Target, ribonuclease VapC from Bacteroidota: MVMLDTSIFIEYLRASNKTRTALYKLADTPLSLSSVTYYELLMGATNDLKKRDVYLLTQLLTILPFNDAVAEKASEIFHTLKQENKLIEFRDIFIAATAITHKTPLKTLNVKHFKRIKELILV

Starting nanobody binder, numbered sequentially along the chain: EVQLVESGGGLVKPGGSLRLSCAASGFTLSDYNSLWFRQAPGKEREFVSAIIRSGKIWYADSVKGRFTISRDNAKNSLYLQMNSLRAEDTAVYYCVTRVSIDGYSYAYWGQGTLVTVSS

Predicted complex (target, then binder):
Amino acid sequence: MVMLDTSIFIEYLRASNKTRTALYKLADTPLSLSSVTYYELLMGATNDLKKRDVYLLTQLLTILPFNDAVAEKASEIFHTLKQENKLIEFRDIFIAATAITHKTPLKTLNVKHFKRIKELILV
Amino acid sequence: EVQLVESGGGLVKPGGSLRLSCAASGFTLSDYNSLWFRQAPGKEREFVSAIIRSGKIWYADSVKGRFTISRDNAKNSLYLQMNSLRAEDTAVYYCVTRVSIDGYSYAYWGQGTLVTVSS
């Protein structure tokens, strides 16, 4: 199973040629997303058609919860990055914490940000 | 245990009607988003209709005006009323509901029910 961040879905949704997207190339792989990514996709869906597309795109995927264990991990990541002066956006911390806690690799187009998190496995 | 069981498929002539049912058990259907999909032999799975927990409804363009999705909360069942059926509506029809168990959200599928539209 591979967890996808928001950037993977946005690339697919915006592409005129879907076959060139990272998501399309992963079609035979079991896929998941965090509840934070699910929220971000729905927040960005500004009309009825876009909202329908988010529901259809995610309907076969496992949505991984943001629970107390994820929150604890997110806090640890935040403090480590802050002490190292390498802080990243809080939503990326939440996504990384979800992947680490649920023991899944992450696929993202934003590799530079996520590389700062040593526990996170990027694919 | 979460289960979805479709029924109501069969052989029907063009222009005819069928009503598909999907009985849900192990969860409350109206708490979740439910969809009908169909798959014709040798083709990709195709979206037909959706009803989400808020009650918002969508249809694929190919069925809009002919098909009606509904749910009956007392019977915990999802329905697809199919009118003015055409040969291209021939497929196995599946109900799908995304259910949360222990925080995990997963898609559950019924076994499918075959609809054949033929002279």

Every structure and binding outcome here comes from prediction, and none from measurement.

## Trial 1: Position 106

Problem: What does Tyr106→Asn do in the binder's CDR3?

Solution: The change is predicted to be beneficial. Tyrosine only grazes target Thr62, whereas asparagine hydrogen-bonds to it, suggesting that a compact polar group suits this strand residue. This variant becomes the parent, the design on which further changes are made.

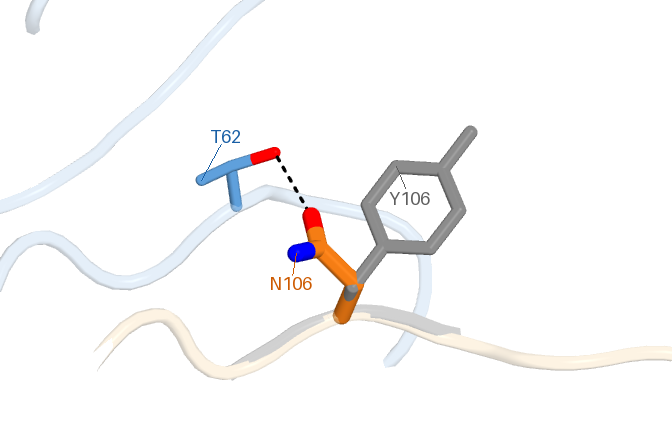
Tyr106→Asn is shown beside target Thr62, with the old side chain gray, the new one orange and the target blue. Dashes in these pictures mark polar contacts in a single prediction; the text counts only contacts that most of the models share.

## Trial 2: Position 98

Problem: How does Arg98→Ser in CDR3 fare?

Solution: It is predicted to be strongly deleterious. Arginine hydrogen-bonds to the backbone of target Thr58, Gln59 and Leu61 and rests against Gln59 and Ile63. Serine, probably too short to reach, yields no reliable model of the complex.

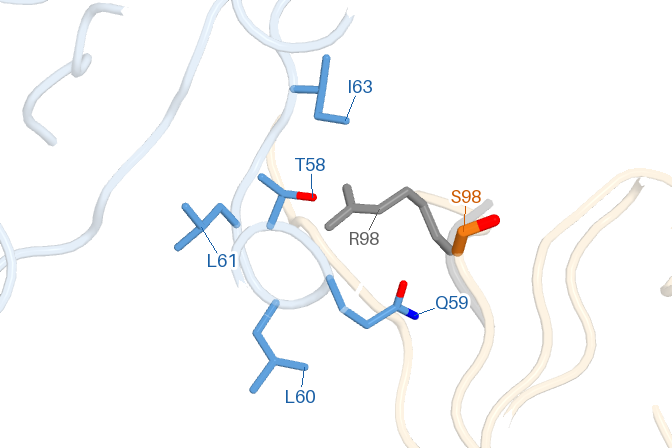
Arg98→Ser is overlaid on the parent's pose near target Thr58, Gln59 and Leu61.

## Trial 3: Position 103

Problem: What follows from Gly103→Asn in CDR3?

Solution: A deleterious effect is predicted. Glycine skims target Ile63 and Pro65, while asparagine presses against Pro65. The added contact does not explain the loss, and glycine stays.

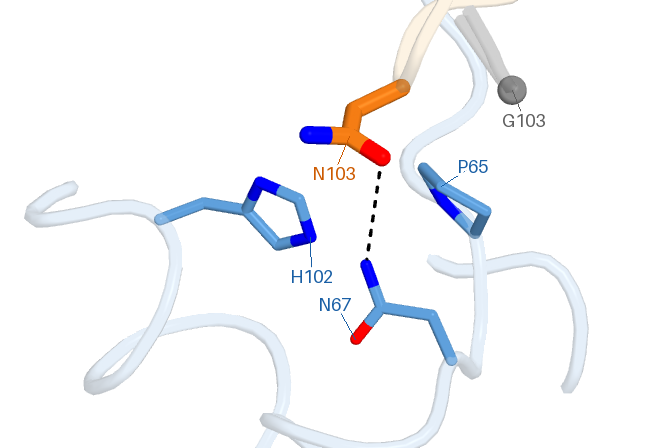
Gly103→Asn appears with target Pro65, Asn67 and His102.

## Trial 4: Position 103

Problem: How does Gly103→Val compare with the parent?

Solution: Valine is predicted to be strongly deleterious, and the binder can no longer be placed with confidence. The loop may need glycine's small size or backbone freedom beside target Pro65.

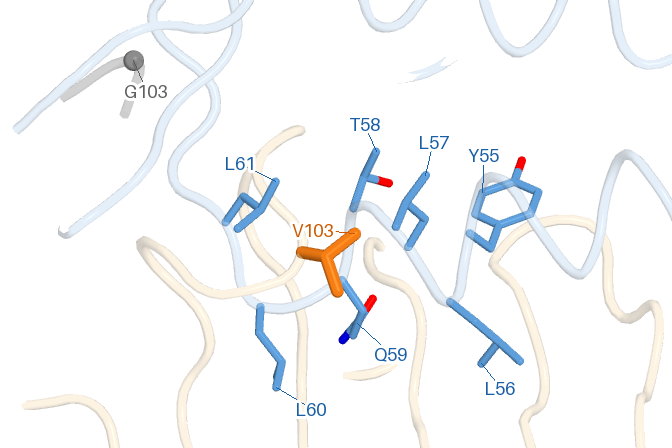
Gly103→Val is overlaid on the parent's pose, with target Tyr55 through Leu61 drawn.

## Trial 5: Position 104

Problem: What is the effect of Tyr104→Ser in CDR3?

Solution: It is predicted to be neutral, so the parent stands. Tyrosine lies against target Leu64, Pro65 and His102 and hydrogen-bonds to His102, while serine only brushes Ile63, Leu64 and Pro65. The ring's contacts therefore seem dispensable.

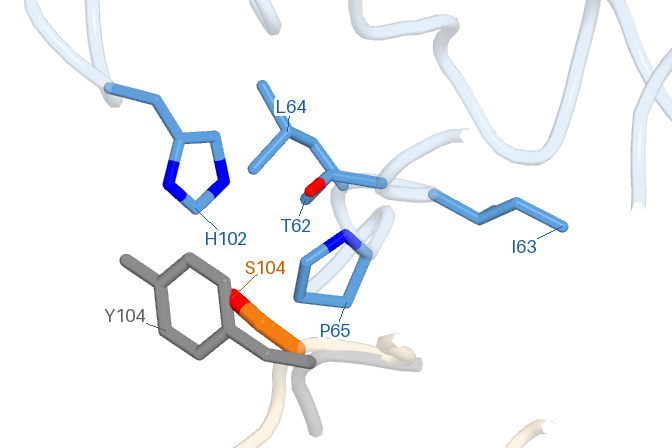
Tyr104→Ser is shown with target Leu64, Pro65 and His102.

## Trial 6: Position 58

Problem: What happens with Trp58→Asn in CDR2?

Solution: The change is predicted to be strongly deleterious. Tryptophan covers Asp48, Lys51, Arg52 and Tyr55 on a target helix and hydrogen-bonds to Asp48. Asparagine gives no dependable pose, probably because a small amide cannot replace that broad surface.

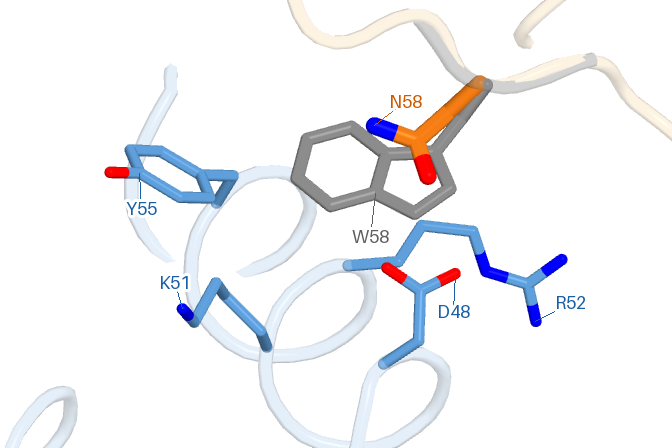
Trp58→Asn is overlaid on the parent's pose beside target Asp48, Lys51, Arg52 and Tyr55.

## Trial 7: Position 33

Problem: How does the design respond to Asn33→Ile in CDR1?

Solution: A strongly deleterious effect is predicted, with no trustworthy pose. Asparagine only lightly touches target Tyr38, Tyr55 and Gln59, so its contacts do not account for so large a loss.

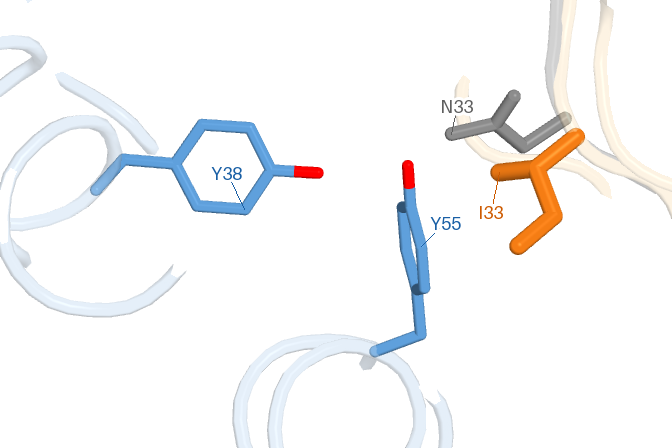
Asn33→Ile appears with target Tyr38 and Tyr55.

## Trial 8: Position 98

Problem: What does Arg98→His do in CDR3?

Solution: It is predicted to be strongly beneficial and gives the new parent. Histidine still meets target Gln59 and Ile63 and bonds to the Leu61 backbone, giving up arginine's other backbone bonds. Binder Ser105 loses its packing against target Ile63, but binder Asn33 now contacts and hydrogen-bonds to target Gln59. The shorter side chain may let Gln59 settle against CDR1.

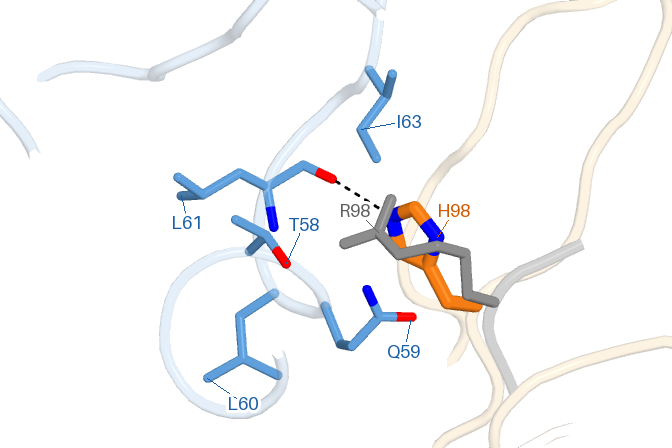
Arg98→His is shown with target Gln59, Leu61 and Ile63.

## Trial 9: Position 98

Problem: Where does His98→Asn leave the design?

Solution: The change is predicted to be neutral, and histidine stays. Asparagine contacts target Gln59 and bonds to its backbone instead of Leu61's. Binder Ser105 regains packing with target Ile63, while binder Asn106 loses packing with target Thr62. Either medium-sized polar residue appears to serve.

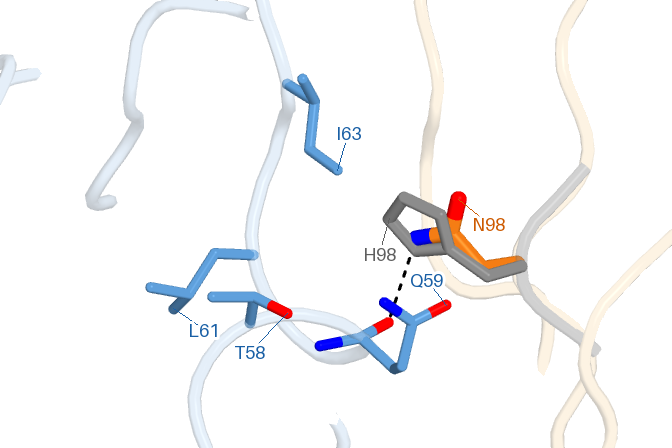
His98→Asn appears with target Gln59, Leu61 and Ile63.

## Trial 10: Position 58

Problem: How does Trp58→Leu in CDR2 fare?

Solution: Leucine is predicted to be strongly deleterious, leaving the binder's placement uncertain. Hydrophobicity alone seems insufficient, since leucine has neither tryptophan's flat face for the target helix nor a hydrogen-bond donor for its Asp48.

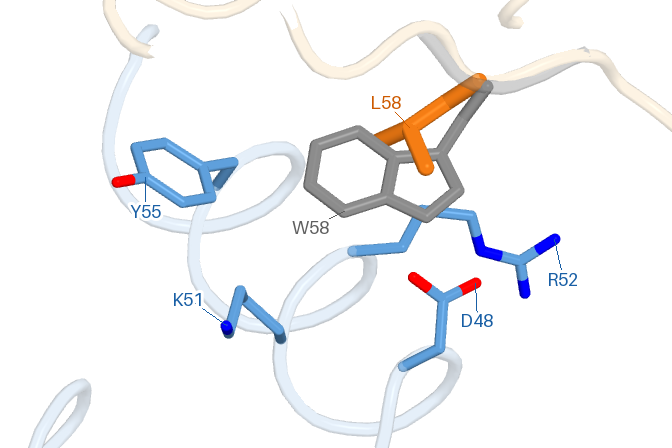
Trp58→Leu is overlaid on the parent's pose near target Asp48, Lys51, Arg52 and Tyr55.

## Trial 11: Position 59

Problem: What follows from Tyr59→Val in the binder's CDR2?

Solution: A neutral result is predicted, and the parent is kept. Tyrosine just reaches target Arg52 and valine makes no lasting contact, so there is apparently little to lose.

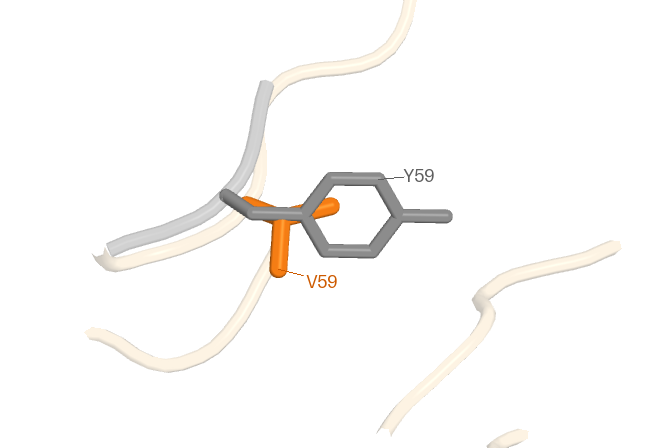
Tyr59→Val is shown with no target residue close enough to draw.

## Trial 12: Position 59

Problem: What about Tyr59→Ser?

Solution: This too is predicted to be neutral, and tyrosine stays. Serine has no persistent target contact. Aromatic, branched and small polar residues fare alike, suggesting a peripheral position.

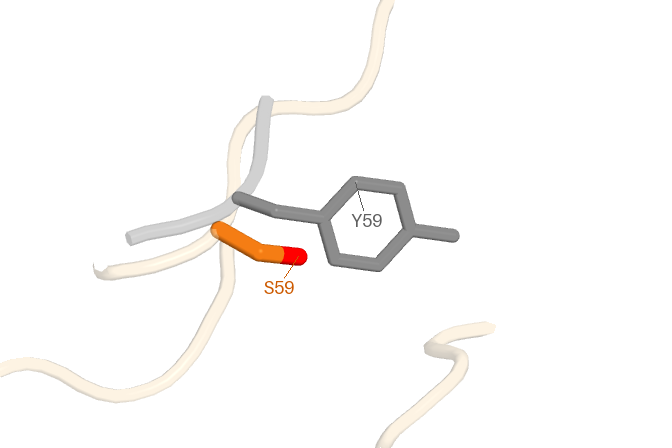
Tyr59→Ser appears with no target residue in drawing range.

## Trial 13: Position 98

Problem: What is the effect of His98→Leu in CDR3?

Solution: It is predicted to be strongly deleterious, and no convincing complex emerges. Leucine is near histidine in size but cannot hydrogen-bond to the backbone of target Leu61, which points to a need for polarity.

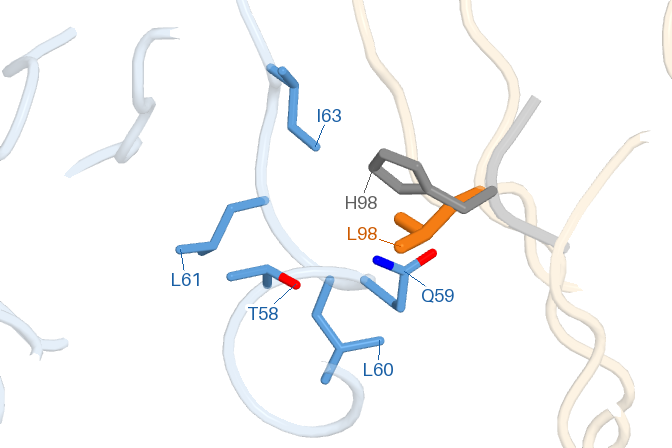
His98→Leu is overlaid on the parent's pose beside target Gln59, Leu61 and Ile63.

## Trial 14: Position 104

Problem: How does Tyr104→Ile in CDR3 compare with the parent?

Solution: Isoleucine is predicted to be beneficial and is carried forward. It keeps the contact with target Leu64 and drops those with Pro65 and His102. A compact aliphatic group may fit Leu64 better than tyrosine or serine does.

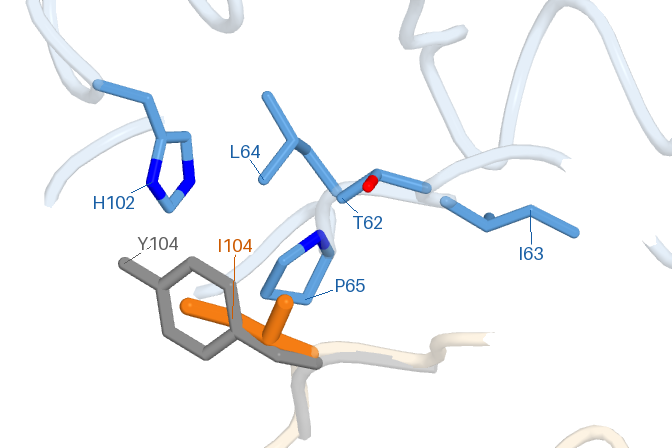
Tyr104→Ile is shown with target Leu64, Pro65 and His102.

## Trial 15: Position 103

Problem: What happens with Gly103→Glu in CDR3?

Solution: A strongly deleterious effect is predicted. Glutamate leans on target Pro65, which glycine hardly touches. Polar, hydrophobic and charged replacements all lose, so the likely difficulty is having a side chain here at all.

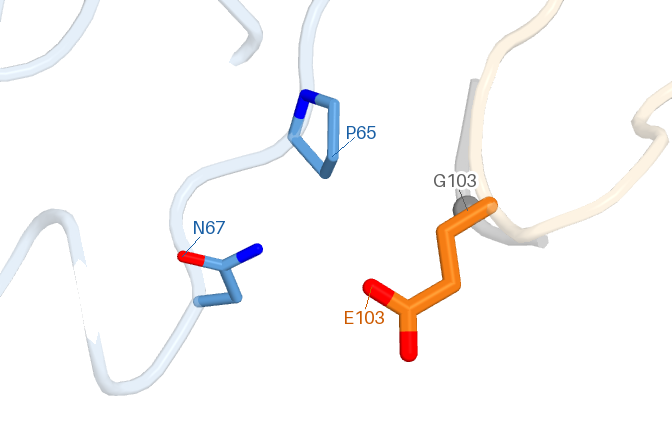
Gly103→Glu appears with target Pro65 and Asn67.

## Trial 16: Position 98

Problem: What does His98→Arg do in the current parent?

Solution: Restoring arginine is predicted to be strongly deleterious. It retains histidine's contacts and adds bonds to the backbone of target Thr58 and Gln59, so contacts alone do not explain the result. Accommodating its length or charge may carry a cost.

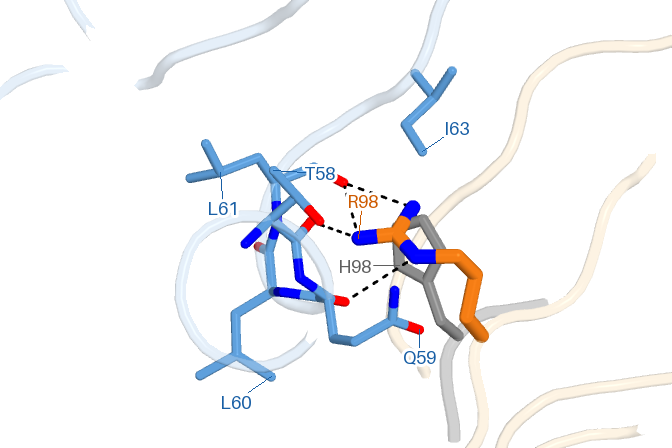
His98→Arg is shown with target Thr58, Gln59 and Leu61.

## Trial 17: Position 96

Problem: How does Val96→Met in CDR3 fare?

Solution: The change is predicted to be neutral, and valine stays. Valine grazes target Leu60, whereas methionine settles against Gln59. Binder Ala107 meanwhile loses contact with target Leu60, perhaps cancelling the gain.

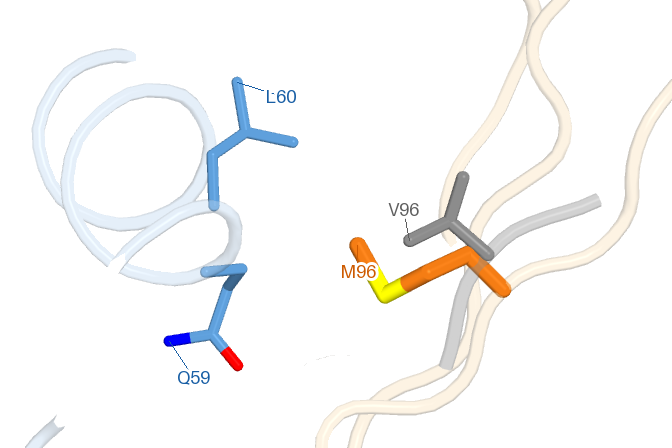
Val96→Met appears with target Gln59 and Leu60.

## Trial 18: Position 107

Problem: What follows from Ala107→Arg in CDR3?

Solution: Arginine is predicted to be strongly deleterious and gives no reliable pose. Alanine sits against target Leu60, a hydrophobic spot that probably cannot accept a long, charged side chain.

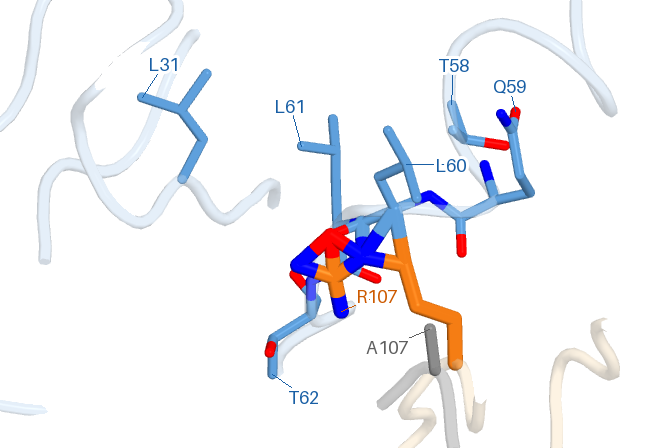
Ala107→Arg is overlaid on the parent's pose near target Leu31, Gln59 and Leu60.

## The resulting design

The best variant combines Arg98→His, Tyr104→Ile and Tyr106→Asn. It is predicted to be far better than the start, with a confidently modelled interface.

Final sequence: EVQLVESGGGLVKPGGSLRLSCAASGFTLSDYNSLWFRQAPGKEREFVSAIIRSGKIWYADSVKGRFTISRDNAKNSLYLQMNSLRAEDTAVYYCVTHVSIDGISNAYWGQGTLVTVSS

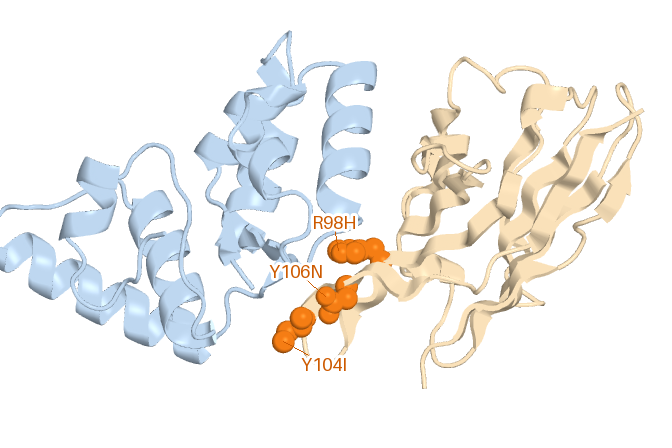
The final complex shows the target in pale blue and the binder in pale orange, with changed side chains as orange spheres.

Along the target helix, the predictions favor a broad aromatic side chain, binder Trp58, spanning target Asp48 to Tyr55. Nearby, binder Lys56 forms a salt bridge with target Asp48, while binder Ile52 and Phe47 meet target Tyr55 and Leu56, although these neighbours are not varied.

Around target Gln59 and Leu61, they favor a medium-sized polar residue at binder position 98, histidine or asparagine, together with binder Asn33. Target Leu60 takes hydrophobic cover from binder Phe37, Ala107 and Trp109. Along the target strand, Thr62 pairs with the binder's polar Asn106, Ile63 with the backbone of binder Ser105, and Leu64 with the binder's aliphatic Ile104.

In the binder, the predictions disfavor replacing Gly103, shrinking Trp58, or placing isoleucine at 33, arginine at 107, or serine, leucine or arginine at 98. Positions 59 and 96 tolerate the changes tried, without predicted gain.